# Antibody edits against a Brumimicrobium DUF7793 protein

A phenylalanine stood out on one helix of the target, a DUF7793 domain-containing protein from Brumimicrobium. In the starting antibody Fv, three light-chain side chains gathered around its ring. All structures and outcomes here were computed, so experiments might tell a different story.

Target sequence: MKVIVKKSLGYADVTIYDNDIFHTHVLSAKPLTLEQAKEITNFRMTNMKGRKALMLSTGEDRYIIPTQEALDYIQSTNRAATVKGDAFVIKSLSQRLFIKTVNNLRKMQTPVSFFASNQKAIDWLLRIKS

Starting binder: VH: EVQLQESGPSLVKPSQTLSLTCSVTGDSVTSGAWSWIRKFPGNKLEYMGYIFDDGNIFYHPSLKSRISITRDTSKNQHYLQLSSVTTEDTATYYCANAVKNYWGEGTLVTVSA VL: DIVLTQSPATLSVTPGDSVSLSCRASQSISFMLHWYQQKSHESPRLLIKYASTLQSGIPSRFSGSGSGTDFTLSINSVETEDFGMYFCQQLYSDPLTFGGGTKLEIK

The two are predicted to dock like this:
Amino acid sequence: MKVIVKKSLGYADVTIYDNDIFHTHVLSAKPLTLEQAKEITNFRMTNMKGRKALMLSTGEDRYIIPTQEALDYIQSTNRAATVKGDAFVIKSLSQRLFIKTVNNLRKMQTPVSFFASNQKAIDWLLRIKS
Amino acid sequence: EVQLQESGPSLVKPSQTLSLTCSVTGDSVTSGAWSWIRKFPGNKLEYMGYIFDDGNIFYHPSLKSRISITRDTSKNQHYLQLSSVTTEDTATYYCANAVKNYWGEGTLVTVSA
Amino acid sequence: DIVLTQSPATLSVTPGDSVSLSCRASQSISFMLHWYQQKSHESPRLLIKYASTLQSGIPSRFSGSGSGTDFTLSINSVETEDFGMYFCQQLYSDPLTFGGGTKLEIK
């Protein structure tokens, strides 16, 4: 898959690929803040207008859970209109449990899945592409 | 309404395998994450492990060689097996749903000769 | 493993008093902490989820605060049904762990 747009935000790298994968790679060891969540979302919406994203989330050592405010912001968006699904590369089962709990409470209607490797996550995202 | 009921022996001899069943009504064992927690004499709580809806399992590292958590979707049950028990495994055992935070009533298991 | 240290171990109070229970984590756990109440011969009852969110059906005299390493459960005007054990639990990292508990007892 080929890179269309890439931006380094310092705390994360965001990349859009020609197969509609939107890859967020978190570099920071600190929780994603509200301002950072807005910045990522604005970048995605600007550069993928009219296309639904296949979301890939990865991190350096382990996935760092966002702040409560950042999670609330993400919940306030109409994700089903702009996202086909989320793949998280997360090895920690406690962090998978947290995300599953948040998604259950938010009643989000888009698929979410967890993987131990980037390639399995990408393969899954490409299978849900319609 | 969701109900969780633990069942199994209340007395187990050392070196045997402790086997418990959690029967779930009002929800599915493929919904959320289903877990086993125990409370020792002296009020110490230990999270033993949990099984996700996709079948992935976490085991507490101190128990990993002796513990098995499984489920049967057709019976809507999940199970705990703890092998090679000692008197230090005497505790009240709870099943729970970790996502939705439902707890069973608990069952006391005593390990004694 | 993330260690949760609860203090005090025992808190003796008269109904009507307001109290605070402490839970301190050995490393930052963000807001990933639950508070439970357990009365004699009962299962643990979730009071506060994710540091500060009151569980449905729990009286508003209970509240939670804190983030990072220091967390507090507050009970405004303790009632007789509030006596029992209180546990904190972290959900940040495996293994999930509990604090040692605080016993709230009548003075």
């Amino acid at each position: 898959m080929k890179v269309i747009v890439k931006k380094s935000l310092g705390y994360a790298d965001v990349t859009i690929y020609d197969n509609d994968i939107f890859h967020t790679h978190v570099l920071s060891a600190k929780p994603l803040t509200l301002e950072q969540a807005k910045e990522i979302t604005n970048f995605r919406m600007t550069n993928m207008k009219g296309r639904k994203a296949l979301m890939l989330s990865t991190g350096e050592d382990r996935y760092i859970i966002p702040t409560q405010e950042a999670l609330d912001y993400i919940q306030s968006t109409n994700r089903a209109a702009t996202v086909k699904g989320d793949a998280f590369v997360i090895k920690s089962l406690s962090q998978r449990l947290f995300i599953k709990t948040v998604n259950n409470l938010r009643k989000m209607q888009t698929p979410v899945s967890f993987f131990a490797s980037n390639q399995k996550a990408i393969d899954w995202l490409l299978r849900i592409k319609s | 309404e969701v109900q969780l009921q633990e069942s199994g022996p209340s007395l187990v001899k050392p070196s045997q395998t402790l086997s418990l069943t959690c029967s779930v009504t009002g929800d599915s064992v493929t919904s959320g994450a289903w877990s086993w927690i125990r409370k020792f004499p002296g009020n110490k709580l230990e999270y033993m492990g949990y099984i996700f809806d996709d079948g992935n399992i976490f085991y507490h590292p101190s128990l990993k060689s002796r513990i098995s958590i499984t489920r049967d979707t057709s019976k809507n049950q999940h199970y705990l097996q703890l092998s090679s028990v000692t008197t230090e495994d005497t505790a009240t055992y709870y099943c729970a749903n970790a996502v939705k935070n439902y707890w069973g009533e608990g069952t006391l298991v005593t390990v004694s000769a | 493993d993330i260690v949760l240290t609860q203090s005090p171990a025992t808190l003796s109070v008269t109904p009507g008093d307001s109290v605070s229970l402490s839970c301190r984590a050995s490393q930052s756990i963000s807001f990933m902490l639950h508070w439970y109440q357990q009365k004699s011969h009962e299962s643990p009852r979730l009071l506060i989820k994710y540091a500060s969110t009151l569980q449905s059906g729990i009286p508003s005299r209970f509240s939670g605060s804190g983030s990072g390493t220091d967390f507090t459960l507050s009970i405004n005007s303790v009632e007789t049904e509030d006596f029992g054990m209180y546990f904190c639990q972290q959900l940040y990292s495996d293994p999930l762990t509990f604090g040692g508990g605080t016993k709230l007892e009548i003075k």

That phenylalanine was target F98. Numbering runs sequentially along each chain, and binder residues are labelled heavy or light. Each trial was compared with the reference, the best design up to that point.

## Trial 1: heavy I57D

Heavy I57, in CDR-H2, grazed target L93. With I57D, predicted affinity fell sharply, and the edit was dropped. No reliable pose emerged. A charge near the leucine may have been unfavorable, though so faint a contact hardly explained the size of the loss.

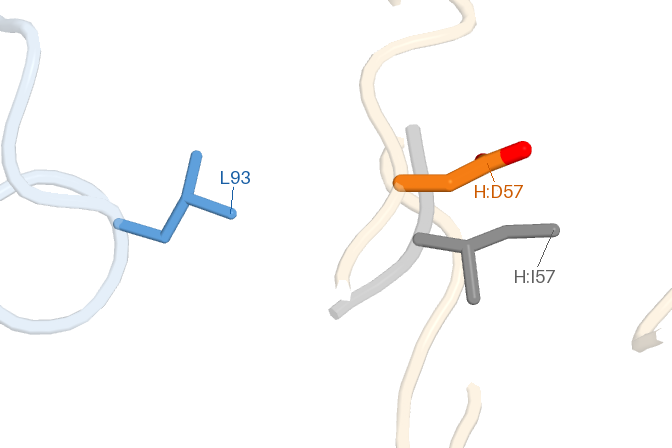
Heavy I57D near target L93, with the old side chain gray, the new one orange and target residues blue. Throughout, dashed lines are the polar contacts of just the one model drawn; the discussion ignores those that don't recur across predictions.

## Trial 2: heavy A98Y

Heavy A98, in CDR-H3, rested against target L97. The modelled interface after A98Y was plausibly far less stable, and alanine stayed. The binder could not be placed with confidence, perhaps because a tyrosine ring did not fit where a methyl group had met the helix.

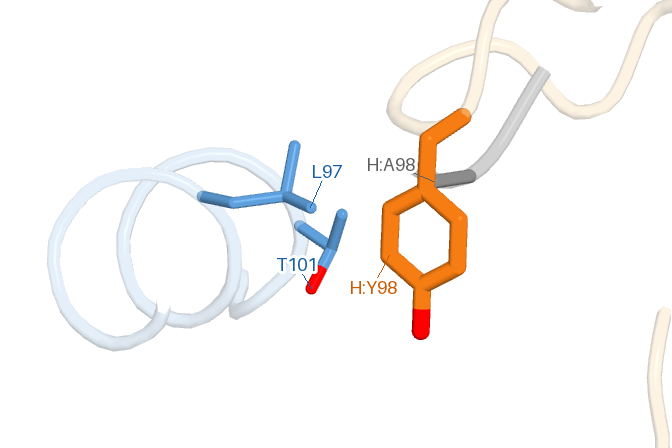
Heavy A98Y with target L97 and T101.

## Trial 3: heavy F58V

Heavy F58, in CDR-H2, lay at the edge of target L93. F58V appeared detrimental to predicted binding and was discarded. The pose became uncertain, leaving no contacts to interpret. Valine's branching next to the backbone may have suited this position poorly.

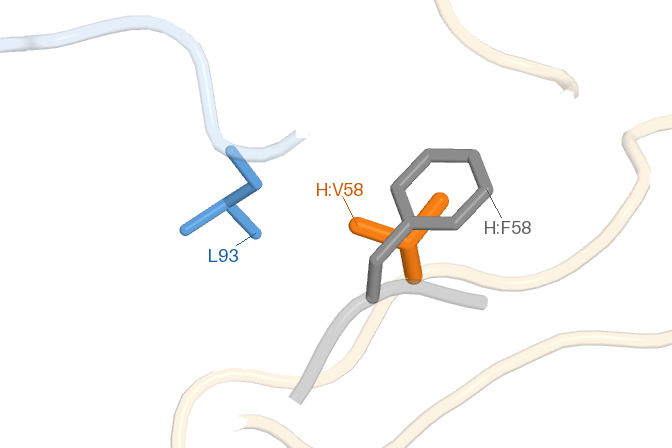
Heavy F58V beside target L93.

## Trial 4: light F31Y

Light F31, in CDR-L1, packed against target T67, Q68, L71 and F98. The computed consequence of F31Y was strengthened binding, and this design became the reference. Tyrosine kept the packing on T67, Q68 and F98 and added a hydrogen bond to the backbone of target P66. That bond may have helped in this design, where the ring lay between a hydrophobic surface and a loop with accessible backbone.

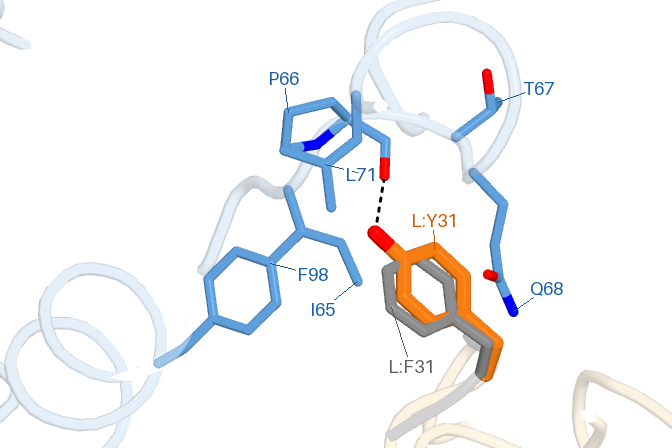
Light F31Y among target I65, P66, T67, Q68, L71 and F98.

## Trial 5: light D94T

Light D94, in CDR-L3, sat against target S94 and hydrogen-bonded to its backbone. With D94T, predicted binding weakened greatly, so aspartate was retained. No dependable pose was found. A carboxylate suits the exposed backbone amides near the start of a helix, and neutral threonine probably could not fill that role.

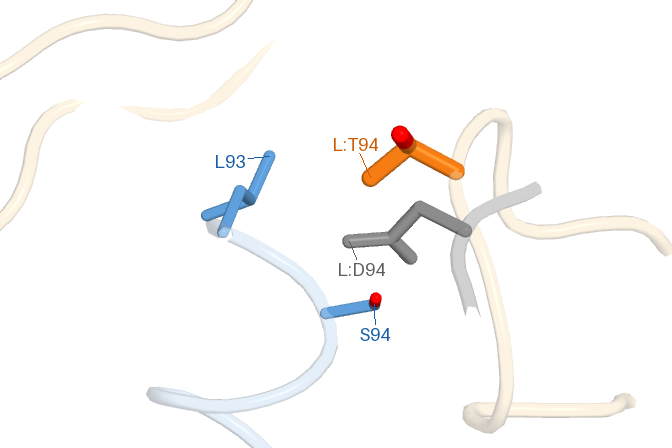
Light D94T with target L93 and S94.

## Trial 6: heavy S31D/F58N

Heavy S31, in CDR-H1, had no lasting target contact, while heavy F58 packed on target L93 in this reference. With S31D/F58N, predicted affinity rose, and both edits were carried forward. Heavy D31 also made no lasting contact, and heavy N58 only brushed L93. The contacts did not explain the gain, and neither edit could be credited alone. Position 58 evidently did not require a ring, despite the result with valine.

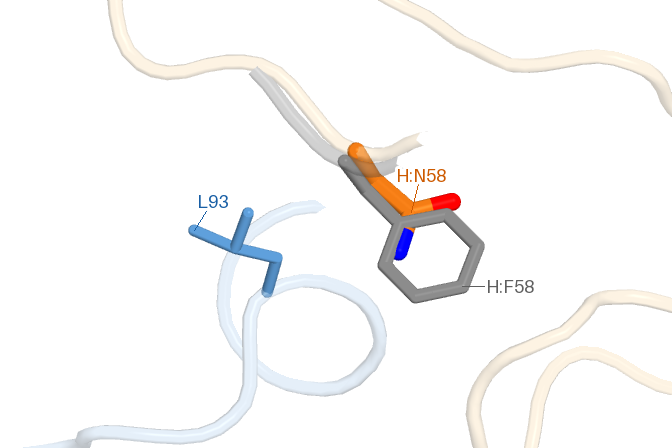
Heavy F58N beside target L93.

## Trial 7: light S30G

Light S30, in CDR-L1, made glancing contact with target P31. After S30G, the modelled interface was plausibly less stable, and the reference stood. Glycine had no persistent target contact, although heavy N58 now packed on target L93. Added flexibility may have unsettled the loop carrying light Y31.

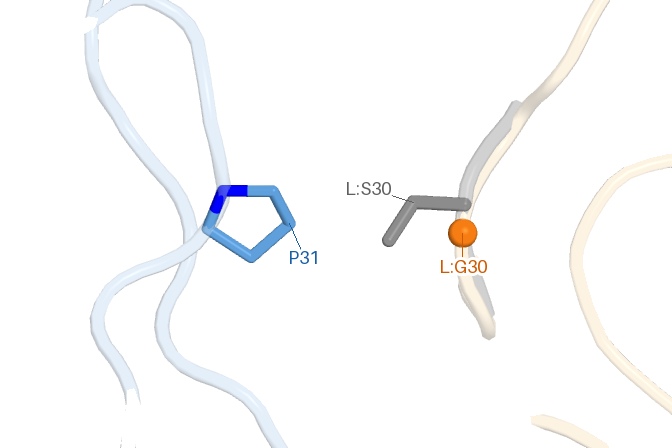
Light S30G near target P31.

## Trial 8: light Y31W

Light Y31 hydrogen-bonded to the backbone of target P66 and Q68 and packed on T67, Q68 and F98. Y31W appeared strongly detrimental to predicted binding and was not kept. Tryptophan retained only the F98 contact. Its larger ring system probably could not settle against residues 66–68 as the six-membered rings had.

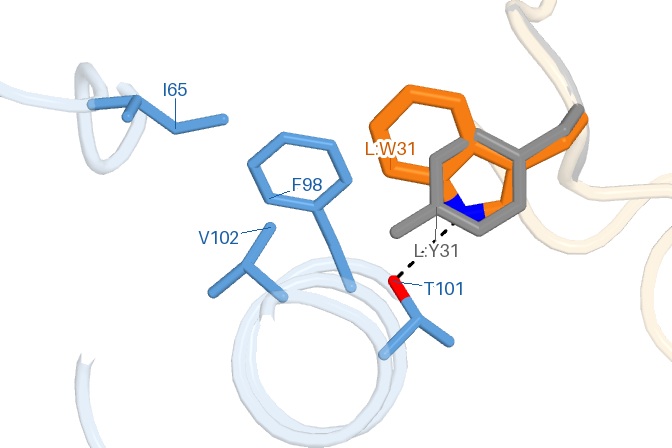
Light Y31W with target I65, F98, T101 and V102, the old binder superimposed on the new pose.

## Trial 9: heavy V99I/light Y31F

Heavy V99, in CDR-H3, packed on target K100 and N104, while light Y31 bridged target residues 66–68 and F98. The predicted consequence of V99I/Y31F was greatly weakened binding, and both edits were dropped.

Heavy I99 touched target L97 and K100, and light F31 touched only F98. Heavy Y50 lost its hydrogen bond to the target S94 backbone, and light K49 left target L105. Phenylalanine had packed broadly in the starting design, so the longer isoleucine may have displaced the binder, but it was not tested alone.

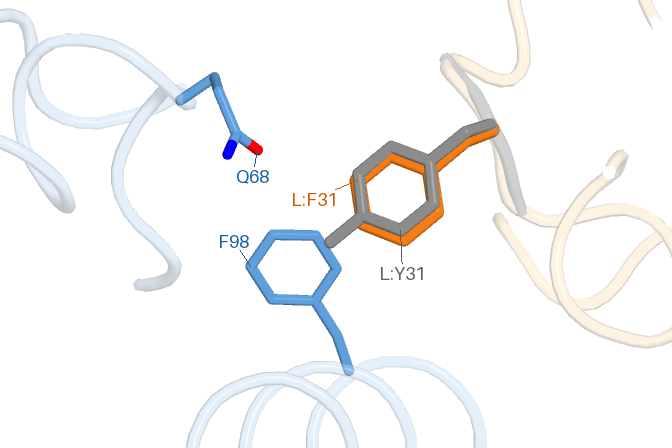
Light Y31F with target Q68 and F98, the old binder superimposed on the new pose.

## Trial 10: heavy N56W/light Y92W

Heavy N56, in CDR-H2, skimmed target L93 and R96. Light Y92, in CDR-L3, made a backbone hydrogen bond to target S94. With N56W/Y92W, computed binding weakened greatly, and the reference was unchanged.

The pose shifted. Heavy W56 bonded to the target K91 backbone and packed on A116, while light W92 bonded through its backbone to target Y63 and packed on Y63 and F98. Other contacts formed, including a salt bridge from heavy D53 to target R96. However, heavy F52 left target L97 and K100, and heavy Y50 lost its bond to S94. The combined bulk seemed to trade central helix contacts for peripheral ones.

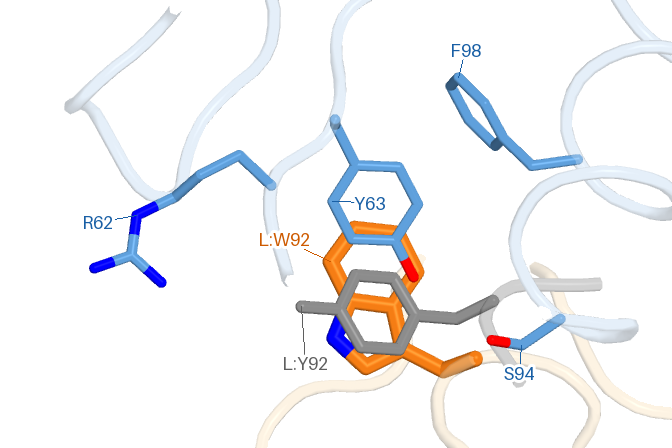
Light Y92W with target R62, Y63, S94 and F98.

## Trial 11: light Y92G

Light Y92 reached target S94 through a backbone hydrogen bond. With Y92G, predicted affinity fell, and tyrosine remained. Glycine merely grazed S94, though light D94 gained a bond to the target L93 backbone. The side chain may have held CDR-L3 in shape for its backbone to make the original bond.

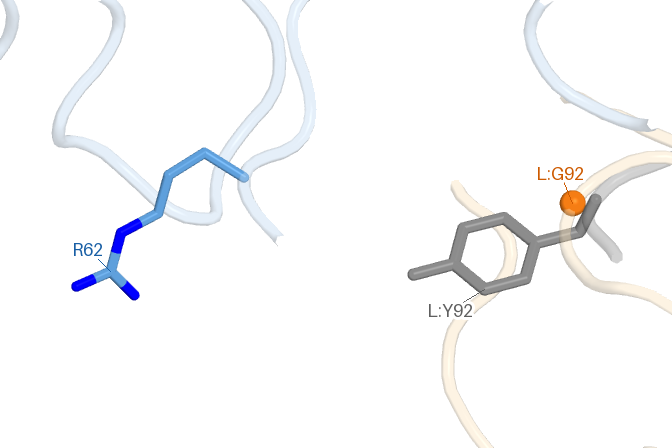
Light Y92G near target R62.

## Trial 12: light K49L

Light K49, a framework residue, lay against target L105. The modelled interface after K49L was plausibly more stable, giving a new reference. Leucine only brushed target T101, and light D94 lost its packing on target S94, so added contact did not explain the gain. Removing a charge beside a hydrophobic stretch of helix may have lowered the cost of shedding water.

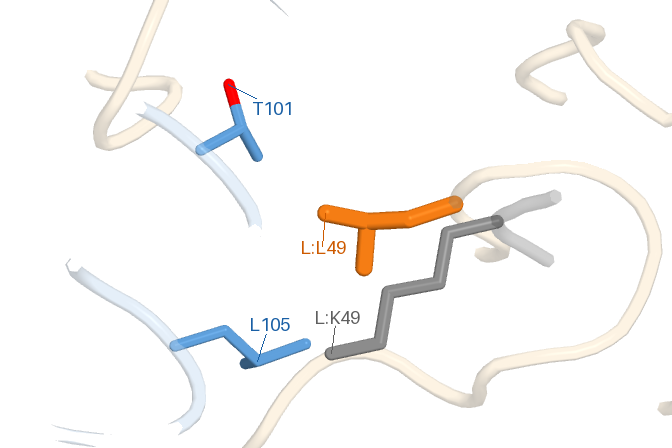
Light K49L with target T101 and L105.

## Trial 13: light Y31F/Y92F

Light Y31 bonded to the target P66 backbone and packed on T67, Q68 and F98. Light Y92 packed on target Y63 and kept its backbone bond to S94. Y31F/Y92F appeared inconsequential for predicted binding, and the reference kept both tyrosines.

The phenylalanines preserved these contacts except the P66 bond, and heavy N56 gained packing on target L93. The rings seemed to matter more than the hydroxyls here, so the earlier advantage of light Y31 probably depended on context.

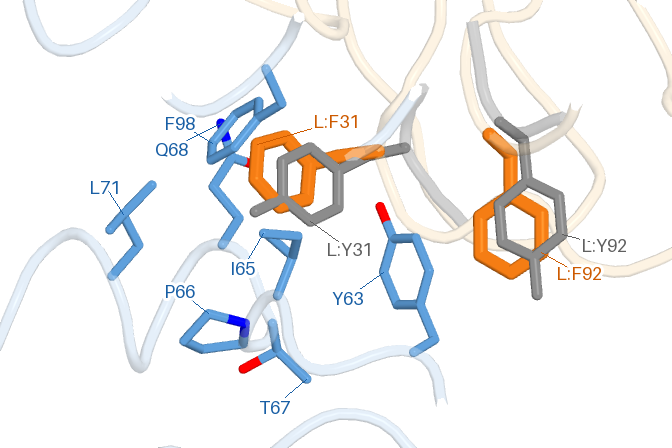
Light Y31F/Y92F among target Y63, I65, P66, T67, Q68, L71 and F98.

## Trial 14: heavy Y50A/N56S

Within CDR-H2, heavy Y50 packed on target L93, and heavy N56 lightly touched target L93 and R96. The computed consequence of Y50A/N56S was strengthened binding, and the pair entered the reference.

Heavy A50 grazed target L93, and heavy S56 grazed R96 and F114. Heavy Y47 now packed on L93, and heavy N58 bonded to the target K91 backbone. Heavy D54 exchanged a salt bridge with target R96 for a bond to the F114 backbone. Smaller side chains may have let their neighbors settle closer, though the two edits' effects could not be separated.

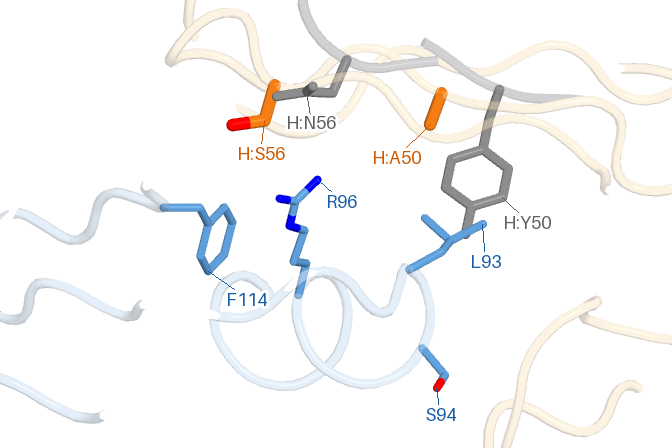
Heavy Y50A/N56S with target L93, S94, R96 and F114.

## Trial 15: light L49F

Light L49 faintly contacted target T101 and L105. With L49F, predicted binding held steady, and leucine was retained. Phenylalanine packed on L105 without evident benefit, suggesting that losing the lysine had mattered more than the size of its hydrophobic replacement.

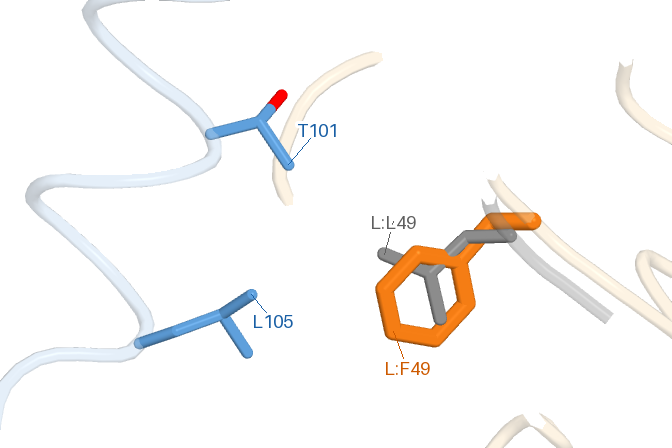
Light L49F with target T101 and L105.

## What the predictions favored

The best design came from trial 14 and carried heavy S31D/Y50A/N56S/F58N and light F31Y/K49L. Its interface was modelled with confidence, and its predicted binding was far better than the starting design's.

Final binder: VH: EVQLQESGPSLVKPSQTLSLTCSVTGDSVTDGAWSWIRKFPGNKLEYMGAIFDDGSINYHPSLKSRISITRDTSKNQHYLQLSSVTTEDTATYYCANAVKNYWGEGTLVTVSA VL: DIVLTQSPATLSVTPGDSVSLSCRASQSISYMLHWYQQKSHESPRLLILYASTLQSGIPSRFSGSGSGTDFTLSINSVETEDFGMYFCQQLYSDPLTFGGGTKLEIK

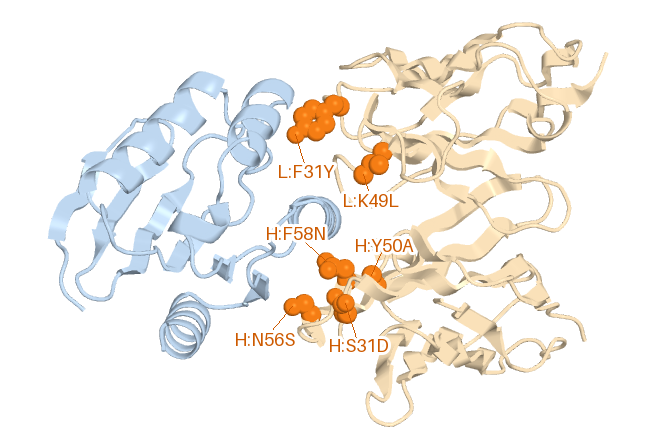
The final complex, with the target pale blue, the binder pale orange and side chains changed from the start as orange spheres.

The predictions favored hydrophobic cover along the target helix. Heavy F52 spanned target L93, R96, L97, K100 and F114, with compact heavy A98 on L97 and heavy V99 on K100 and N104. Light M32, light Y50 and a six-membered ring at light 31 surrounded target F98. Another such ring suited light 92, beside target Y63, and an uncharged hydrophobic residue suited light 49.

Polar side chains secured the edges. Light D94 bonded to the backbone of target L93 and S94, and heavy D53 paired with target K100. Heavy D54 bonded to target S113 and F114, and heavy N58 to target K91 and R96. Small residues at heavy 50 and 56 were favored as a pair.

The predictions argued against extra bulk at heavy 98 or light 31, glycine at light 30 or 92, aspartate at heavy 57, valine at heavy 58 and threonine at light 94. Heavy I99 and tryptophans at heavy 56 and light 92 also warranted caution, though each was tested only alongside another edit.